Designing a minibinder against a DUF6194 domain-containing protein

This site asks a binder to cover exposed hydrophobic side chains on a set of strands while also satisfying the neighbouring loops, where nonpolar groups mix with acids, histidines and backbone in need of hydrogen-bond partners. The target is a DUF6194 domain-containing protein from Actinomycetota, and the binder is a helical protein of 75 residues. All structures and outcomes here are computed predictions, untested by experiment.

Target sequence: MHADEVKRYICDTFAGVSPVQSAGDTFFVYDPHDDLPAERMFPFAALLTSDSHDSASDLARRGSFRLDIGLMEATYRSRFGDATSEVDHTARDVLMPHPVHASRSWACVVDPAGLDGIAPLLAEAHELAARKHANRRAATS

Starting binder: MKKSNSLKVFDEFSEKVKSRGYLKNKELKELLEKLRDFIEKQNASFLIPAILKMINGTEEEVLKFLKAIIKQFIN

Co-folded model of the target and the binder:
Amino acid sequence: MHADEVKRYICDTFAGVSPVQSAGDTFFVYDPHDDLPAERMFPFAALLTSDSHDSASDLARRGSFRLDIGLMEATYRSRFGDATSEVDHTARDVLMPHPVHASRSWACVVDPAGLDGIAPLLAEAHELAARKHANRRAATS
Amino acid sequence: MKKSNSLKVFDEFSEKVKSRGYLKNKELKELLEKLRDFIEKQNASFLIPAILKMINGTEEEVLKFLKAIIKQFIN
Repeated sequence: MHADEVKRYICDTFAGVSPVQSAGDTFFVYDPHDDLPAERMFPFAALLTSDSHDSASDLARRGSFRLDIGLMEATYRSRFGDATSEVDHTARDVLMPHPVHASRSWACVVDPAGLDGIAPLLAEAHELAARKHANRRAATS
Repeated sequence: MKKSNSLKVFDEFSEKVKSRGYLKNKELKELLEKLRDFIEKQNASFLIPAILKMINGTEEEVLKFLKAIIKQFIN
């Protein structure tokens, strides 16, 4: 798949998504009313098209990108366990622990061939972001 | 000396803060330096949207932002 196809899928499929672009990368934030304060402006997913954030995935390969996804802690444990196994972050179309942010339950996939196995994870990450958003409004009562 | 994109974005924000005279507030200057160290050490790309949203912040907004981010991620 191309990175633009994945970006369009995320923005068209999930409600309240606000894409933030920086240097060819896209960060997907849940901000349904365009009023999120800066201290809460955190992405639930990201698309990276270069090695400018980290060099773990060798994104200099032509047309390569990495999709980063913020998982629920339980989902992360179910997919990866607590194993400390070696991970080849250059592997394509393989869901992996994030090379930098695995401790925050982030996962990634380089150059996914399709979205069938990934779409449920994106939906969960989006719902987690929406739930956090709703919980913060309730806490300010 | 290769900067990550997160650090490049932060340094652009920091330059605007400096040009607006906010570094006269010593607490703000100290928090700005502390956040820079965190971004560099942790490769904190997840902060890019937050930093971009604060690029045109007032001194009061920037100080509040810095306090909130440091409390959430640094202490």

Binder helix 3 lies across target F27, M41 and P43, while helix 4 meets target A38, E39 and F42. Each step edits the best design so far, initially the starting binder.

Step 1 is L28I/S45T/F46Y. In helix 3, binder S45 rests on target H53 and binder F46 on target P43, H101 and R104; binder L28, in helix 2, has no lasting contact. Introducing these edits greatly decreases predicted affinity. No reliable bound arrangement emerges, so the contacts cannot identify the cause.

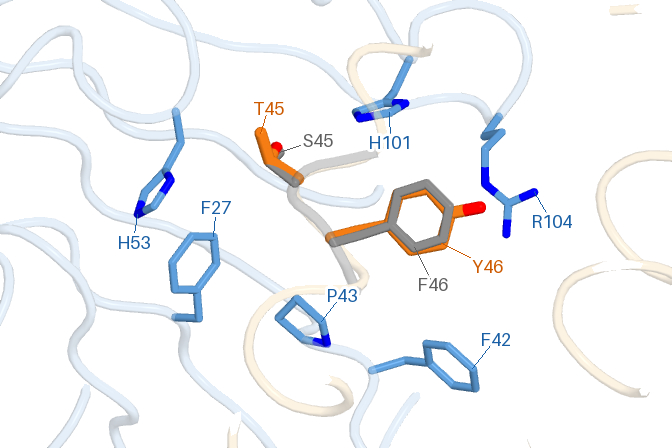
F46Y and S45T near target P43, H53, H101 and R104, with old side chains gray, new ones orange and target residues blue. In every panel, a dashed line is a polar contact in that particular model; the description keeps to bonds found in a majority of the models.

Step 2 is S4T/S14A/S45T. Binder loop residue S4 grazes target S52 and H53, binder S14 in helix 1 has no steady partner, and binder S45 meets target H53. The modelled grip tightens, and all three edits carry forward. Binder T45 adds packing against target F27 and a hydrogen bond to target H53. Its methyl may cover the aromatic ring while orienting its hydroxyl, though this edit is not isolated.

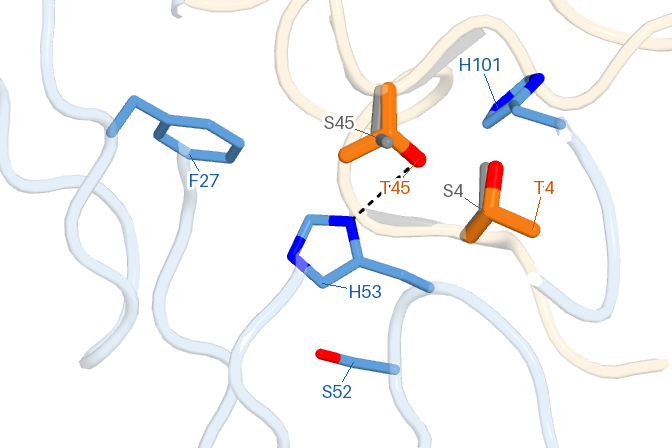
S45T and S4T near target F27, S52 and H53.

Step 3 is Q42M/K53R/M54F. Binder Q42, in helix 2, skims target V100 and H101. In helix 3, K53 hydrogen-bonds to the target L36 backbone and lies along target P37, A38 and M41, while binder M54 touches target A38. The change badly hurts predicted binding. Arginine loses the backbone bond, and binder T45 and A50 lose their hydrogen bonds too, suggesting that the bulkier side chains displace the helix.

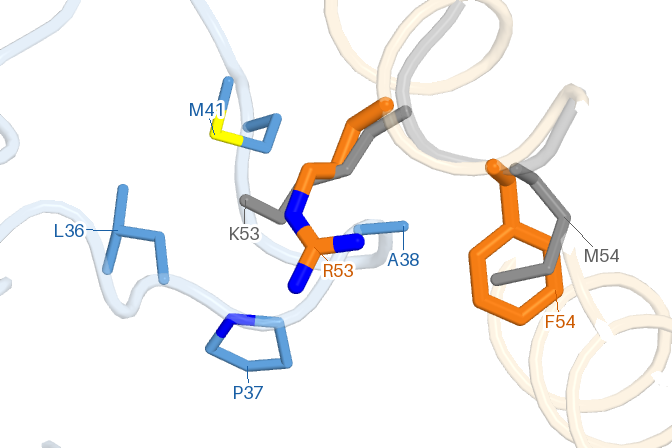
K53R and M54F beside target L36, P37, A38 and M41.

Step 4 is L47E/K53L/K64R. Binder L47, in helix 3, leans on target F42, binder K53 bonds to target L36, and binder K64, in helix 4, hardly reaches target E39. The variant's affinity is estimated to be far below that of the best design so far. Its placement is uncertain. A carboxylate against phenylalanine is probably costly, and leucine cannot supply lysine's hydrogen bond.

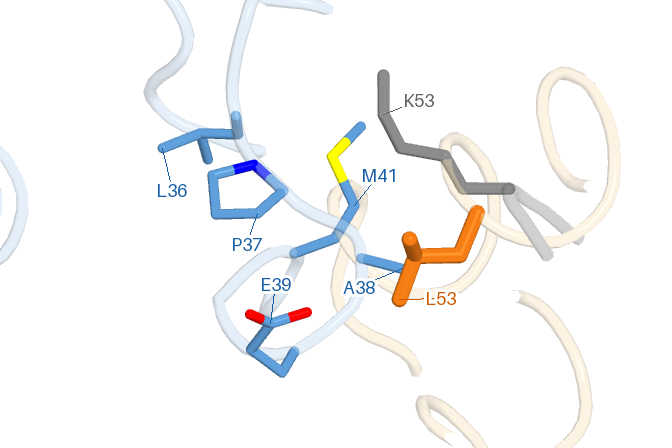
K53L laid onto the earlier pose, near target L36, A38 and M41.

Step 5 is I48L/A50L/F65I. In helix 3, I48 touches target F27 and A50 shares a backbone-to-backbone hydrogen bond with target M41; in helix 4, F65 covers target A38 and E39. I'd call this set a loser for predicted binding. Binder L48 adds target S22 and binder I65 keeps the same partners, but binder L50 trades the backbone bond for contact with target A38 and E39. Its bulk may hold the backbones apart.

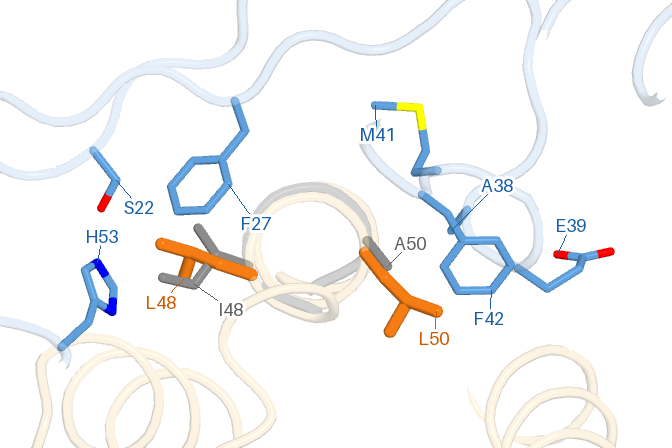
A50L and I48L near target S22, F27, A38, E39 and M41.

Step 6 is P49G/A68V/I69T. Binder P49, in helix 3, nestles among target V20, F27, V29, M41 and P43. Helix 4 residues A68 and I69 touch target E39, the latter also target F42. Relative to the best design so far, computed binding deteriorates sharply, with no dependable pose. Glycine plausibly empties the hydrophobic patch and loosens the helix, while threonine offers less nonpolar surface than isoleucine.

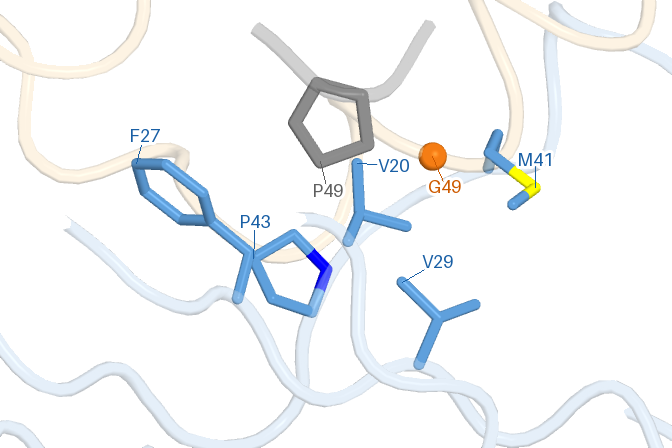
P49G laid onto the earlier pose, among target V20, F27, V29, M41 and P43.

Step 7 is N5G/Q42E/T45S. Binder N5, in helix 1, bonds to target S52 through both side chain and backbone; binder Q42 skims target V100 and H101; binder T45 engages target F27 and H53. Introducing these edits leaves predicted affinity about unchanged, and they are not kept. Glycine retains only the backbone bond and serine only the packing on target H53. Either the lost contacts matter little, or something compensates, perhaps binder F73 newly reaching target R104.

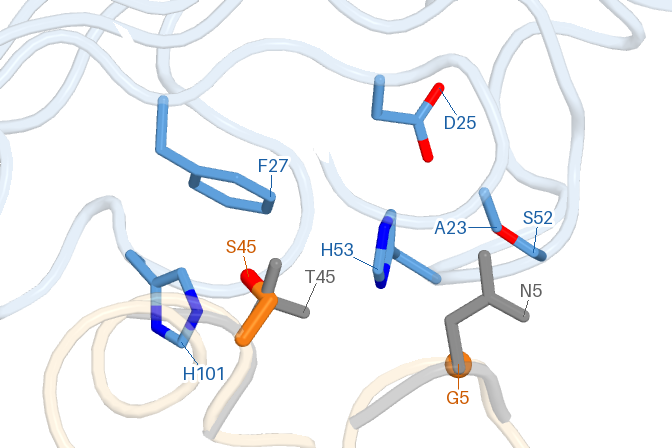
N5G and T45S near target F27, S52 and H53.

Step 8 is K2F/T4Y/P49F. Binder loop residues K2 and T4 brush the target loop from D51 to H53, while binder P49 occupies the hydrophobic patch. The modelled grip loosens greatly. The binder settles differently, its F2 against target P43, H101 and W106, and its F49 away from target V20 and V29. Phenylalanine may not fit where proline does, or the other new rings may favor another orientation.

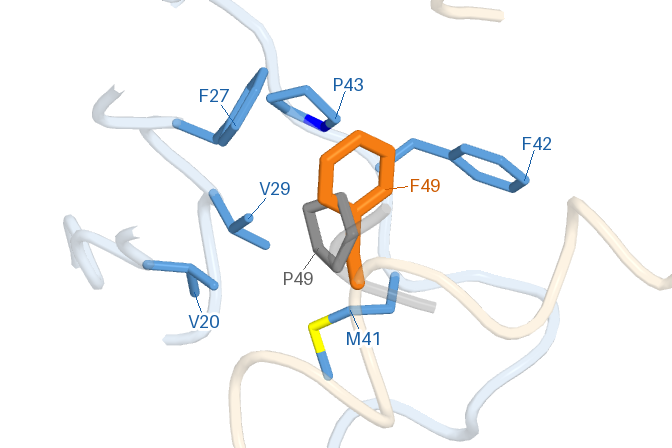
P49F with target V20, F27, V29, M41, F42 and P43.

Step 9 is I48L/A50V/L52M, all in helix 3. Binder I48 touches target F27, binder A50 bonds to target M41, and binder L52 grazes the target strand from V20 to S22. The change severely hurts predicted binding. Leucine and methionine both reach target S22, and valine meets target M41 and F42, but the backbone bond disappears, as does binder T45's bond to target H53. Added packing apparently cannot replace a close fit.

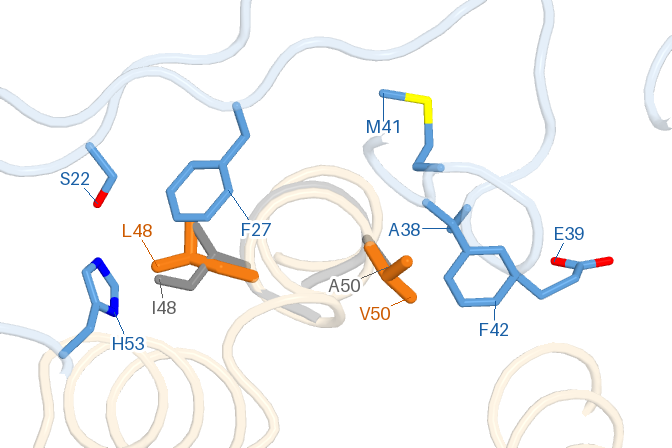
A50V and I48L near target S22, F27, M41 and F42.

Step 10 is A50V/F65Y/A68L. Binder A50 bonds to target M41, while binder F65 and A68 together cover target A38 and E39. Estimated affinity falls far below that of the best design so far, and the binder cannot be placed reliably. Enlarging three residues that face one loop probably crowds it.

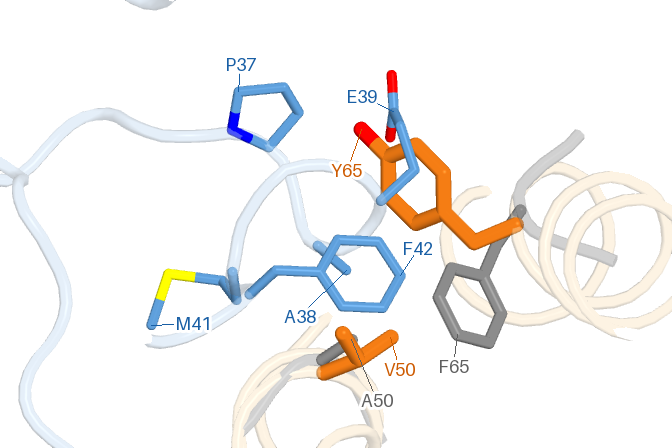
F65Y and A50V near target A38, E39 and M41.

Step 11 is N43L/F46R/K53L. Binder loop residue N43 hydrogen-bonds to the target H53 backbone and to target H101; binder F46 covers target P43, H101 and R104; binder K53 bonds to target L36. I'd call this set a heavy loser for predicted binding. The binder shifts, its L43 and R46 largely disengaging while its L53 lands near target P43, H101 and W106. Losing two polar anchors and placing arginine near target R104 could each contribute.

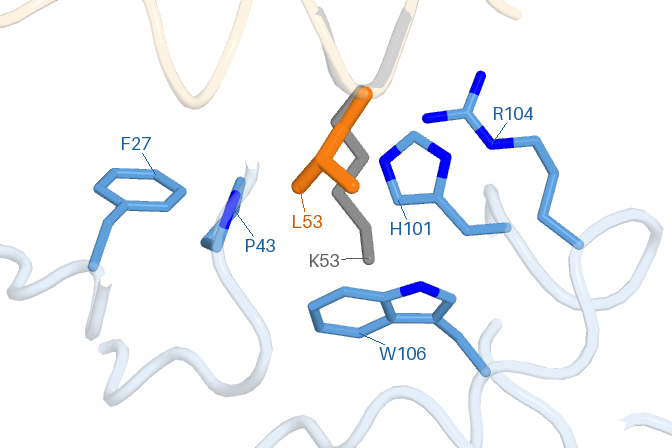
K53L near target F27, P43, H101 and W106, with the old binder laid onto the new pose.

Step 12 is Q42F/P49R/F65M. Binder Q42 skims target V100 and H101, binder P49 fills the patch around target V29, and binder F65 covers target A38 and E39. Against the best design so far, computed binding deteriorates greatly, leaving no trustworthy pose. A likely cause is the long, charged arginine entering nonpolar surroundings.

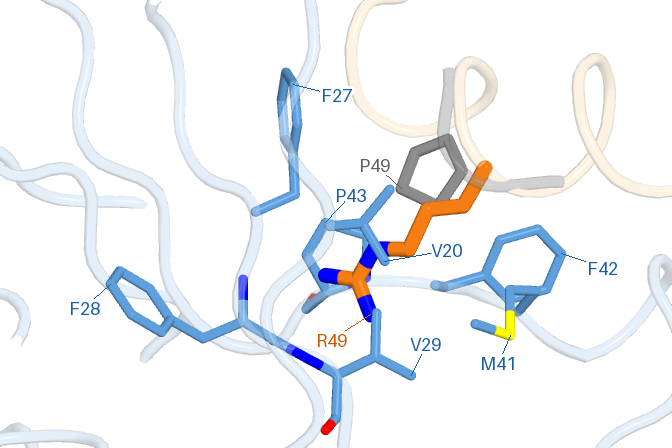
P49R laid onto the earlier pose, near target V20, F27, V29 and M41.

Step 13 is N5A/F46Y/M54A. Binder N5 engages target S52 and H53, binder F46 covers target P43, H101 and R104, and binder M54 touches target A38. Introducing these edits increases predicted affinity, and all three carry forward. Binder A5 keeps the backbone bond and tyrosine keeps phenylalanine's partners. Binder A54 nearly leaves the interface, yet binder A50 now presses on target M41 and F42, and binder K64 forms a salt bridge with target E39. Trimming may allow closer seating, though no single edit can be credited. With S45T and F46Y both accommodated, L28I becomes the main suspect in step 1.

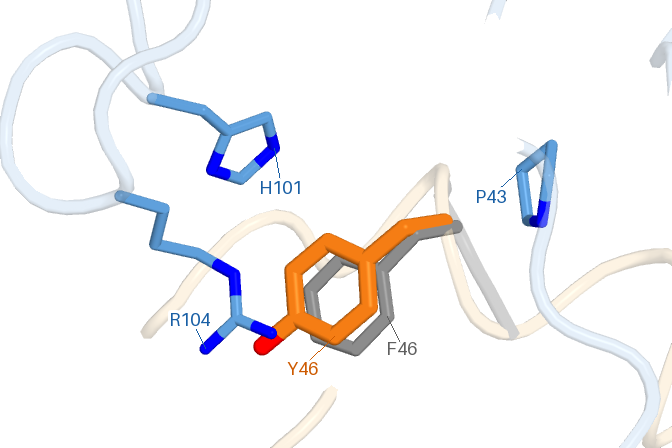
F46Y against target P43, H101 and R104.

Step 14 is A44Q/L47M/A50L. Binder loop residue A44 brushes target H101, binder L47 leans on target F42, and binder A50 fits against target M41 and F42. The modelled grip loosens drastically, and no clear pose remains. Crowding at binder position 50 is again a plausible reason.

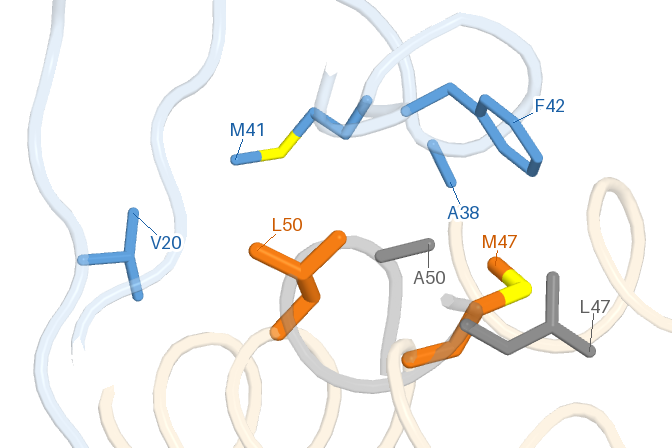
A50L and L47M near target A38, M41 and F42.

Step 15 is A50K/K64Y/Q72N. Binder A50 bonds to target M41. In helix 4, K64 pairs with target E39, and Q72 bonds to that glutamate's backbone while touching target F42. The change badly hurts predicted binding, and the placement is unresolved. Lysine probably crowds the loop, tyrosine cannot form the salt bridge, and asparagine may fall short of the backbone.

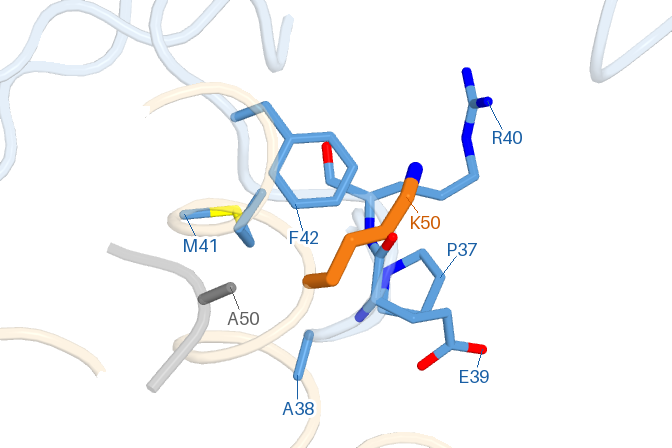
A50K laid onto the earlier pose, near target E39, M41 and F42.

Step 16 is A5R/N43D/P49K. Binder A5 lies against target S52 and H53, binder N43 engages target H53, V100 and H101, and binder P49 sits in the hydrophobic patch. Estimated affinity is far lower than that of the best design so far, with no convincing pose. Burying lysine is probably costly, and aspartate lacks asparagine's hydrogen-bond donor.

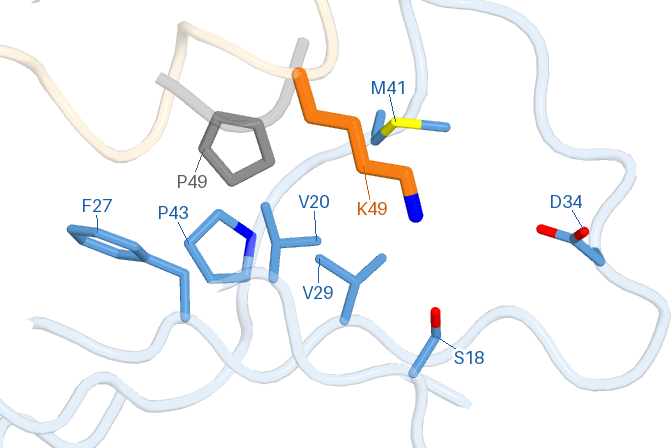
P49K near target V20, F27, V29, M41 and P43.

The best design overall comes from step 13 and carries S4T/N5A/S14A/S45T/F46Y/M54A. It is predicted to bind far better than the start, through a confidently modelled interface.

Final binder: MKKTASLKVFDEFAEKVKSRGYLKNKELKELLEKLRDFIEKQNATYLIPAILKAINGTEEEVLKFLKAIIKQFIN

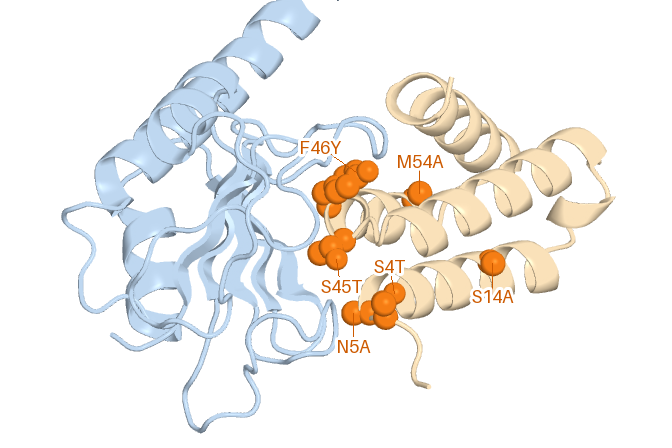
The final complex, with the target pale blue, the binder pale orange and side chains that differ from the start as orange spheres.

The predictions favor a closely seated helix 3, although grouped edits make each positional preference an inference. They favor proline at binder position 49, on the patch around target F27 and V29, and alanine at 50, whose backbone bonds to target M41. Around these, the favored binder has a small hydroxyl-bearing residue at 45, an aromatic ring at 46 and aliphatic side chains at 47 and 48, with alanine sufficient at 5 and 54. Binder N43, K53 and Q72 supply hydrogen bonds to target backbone, binder K64 pairs with target E39, and hydrophobic binder F65, I69 and F73 cover the target loop from A38 to F42. The predictions argue against replacing binder P49, enlarging binder A50, removing those polar anchors, or pushing charge onto the target's hydrophobic surface.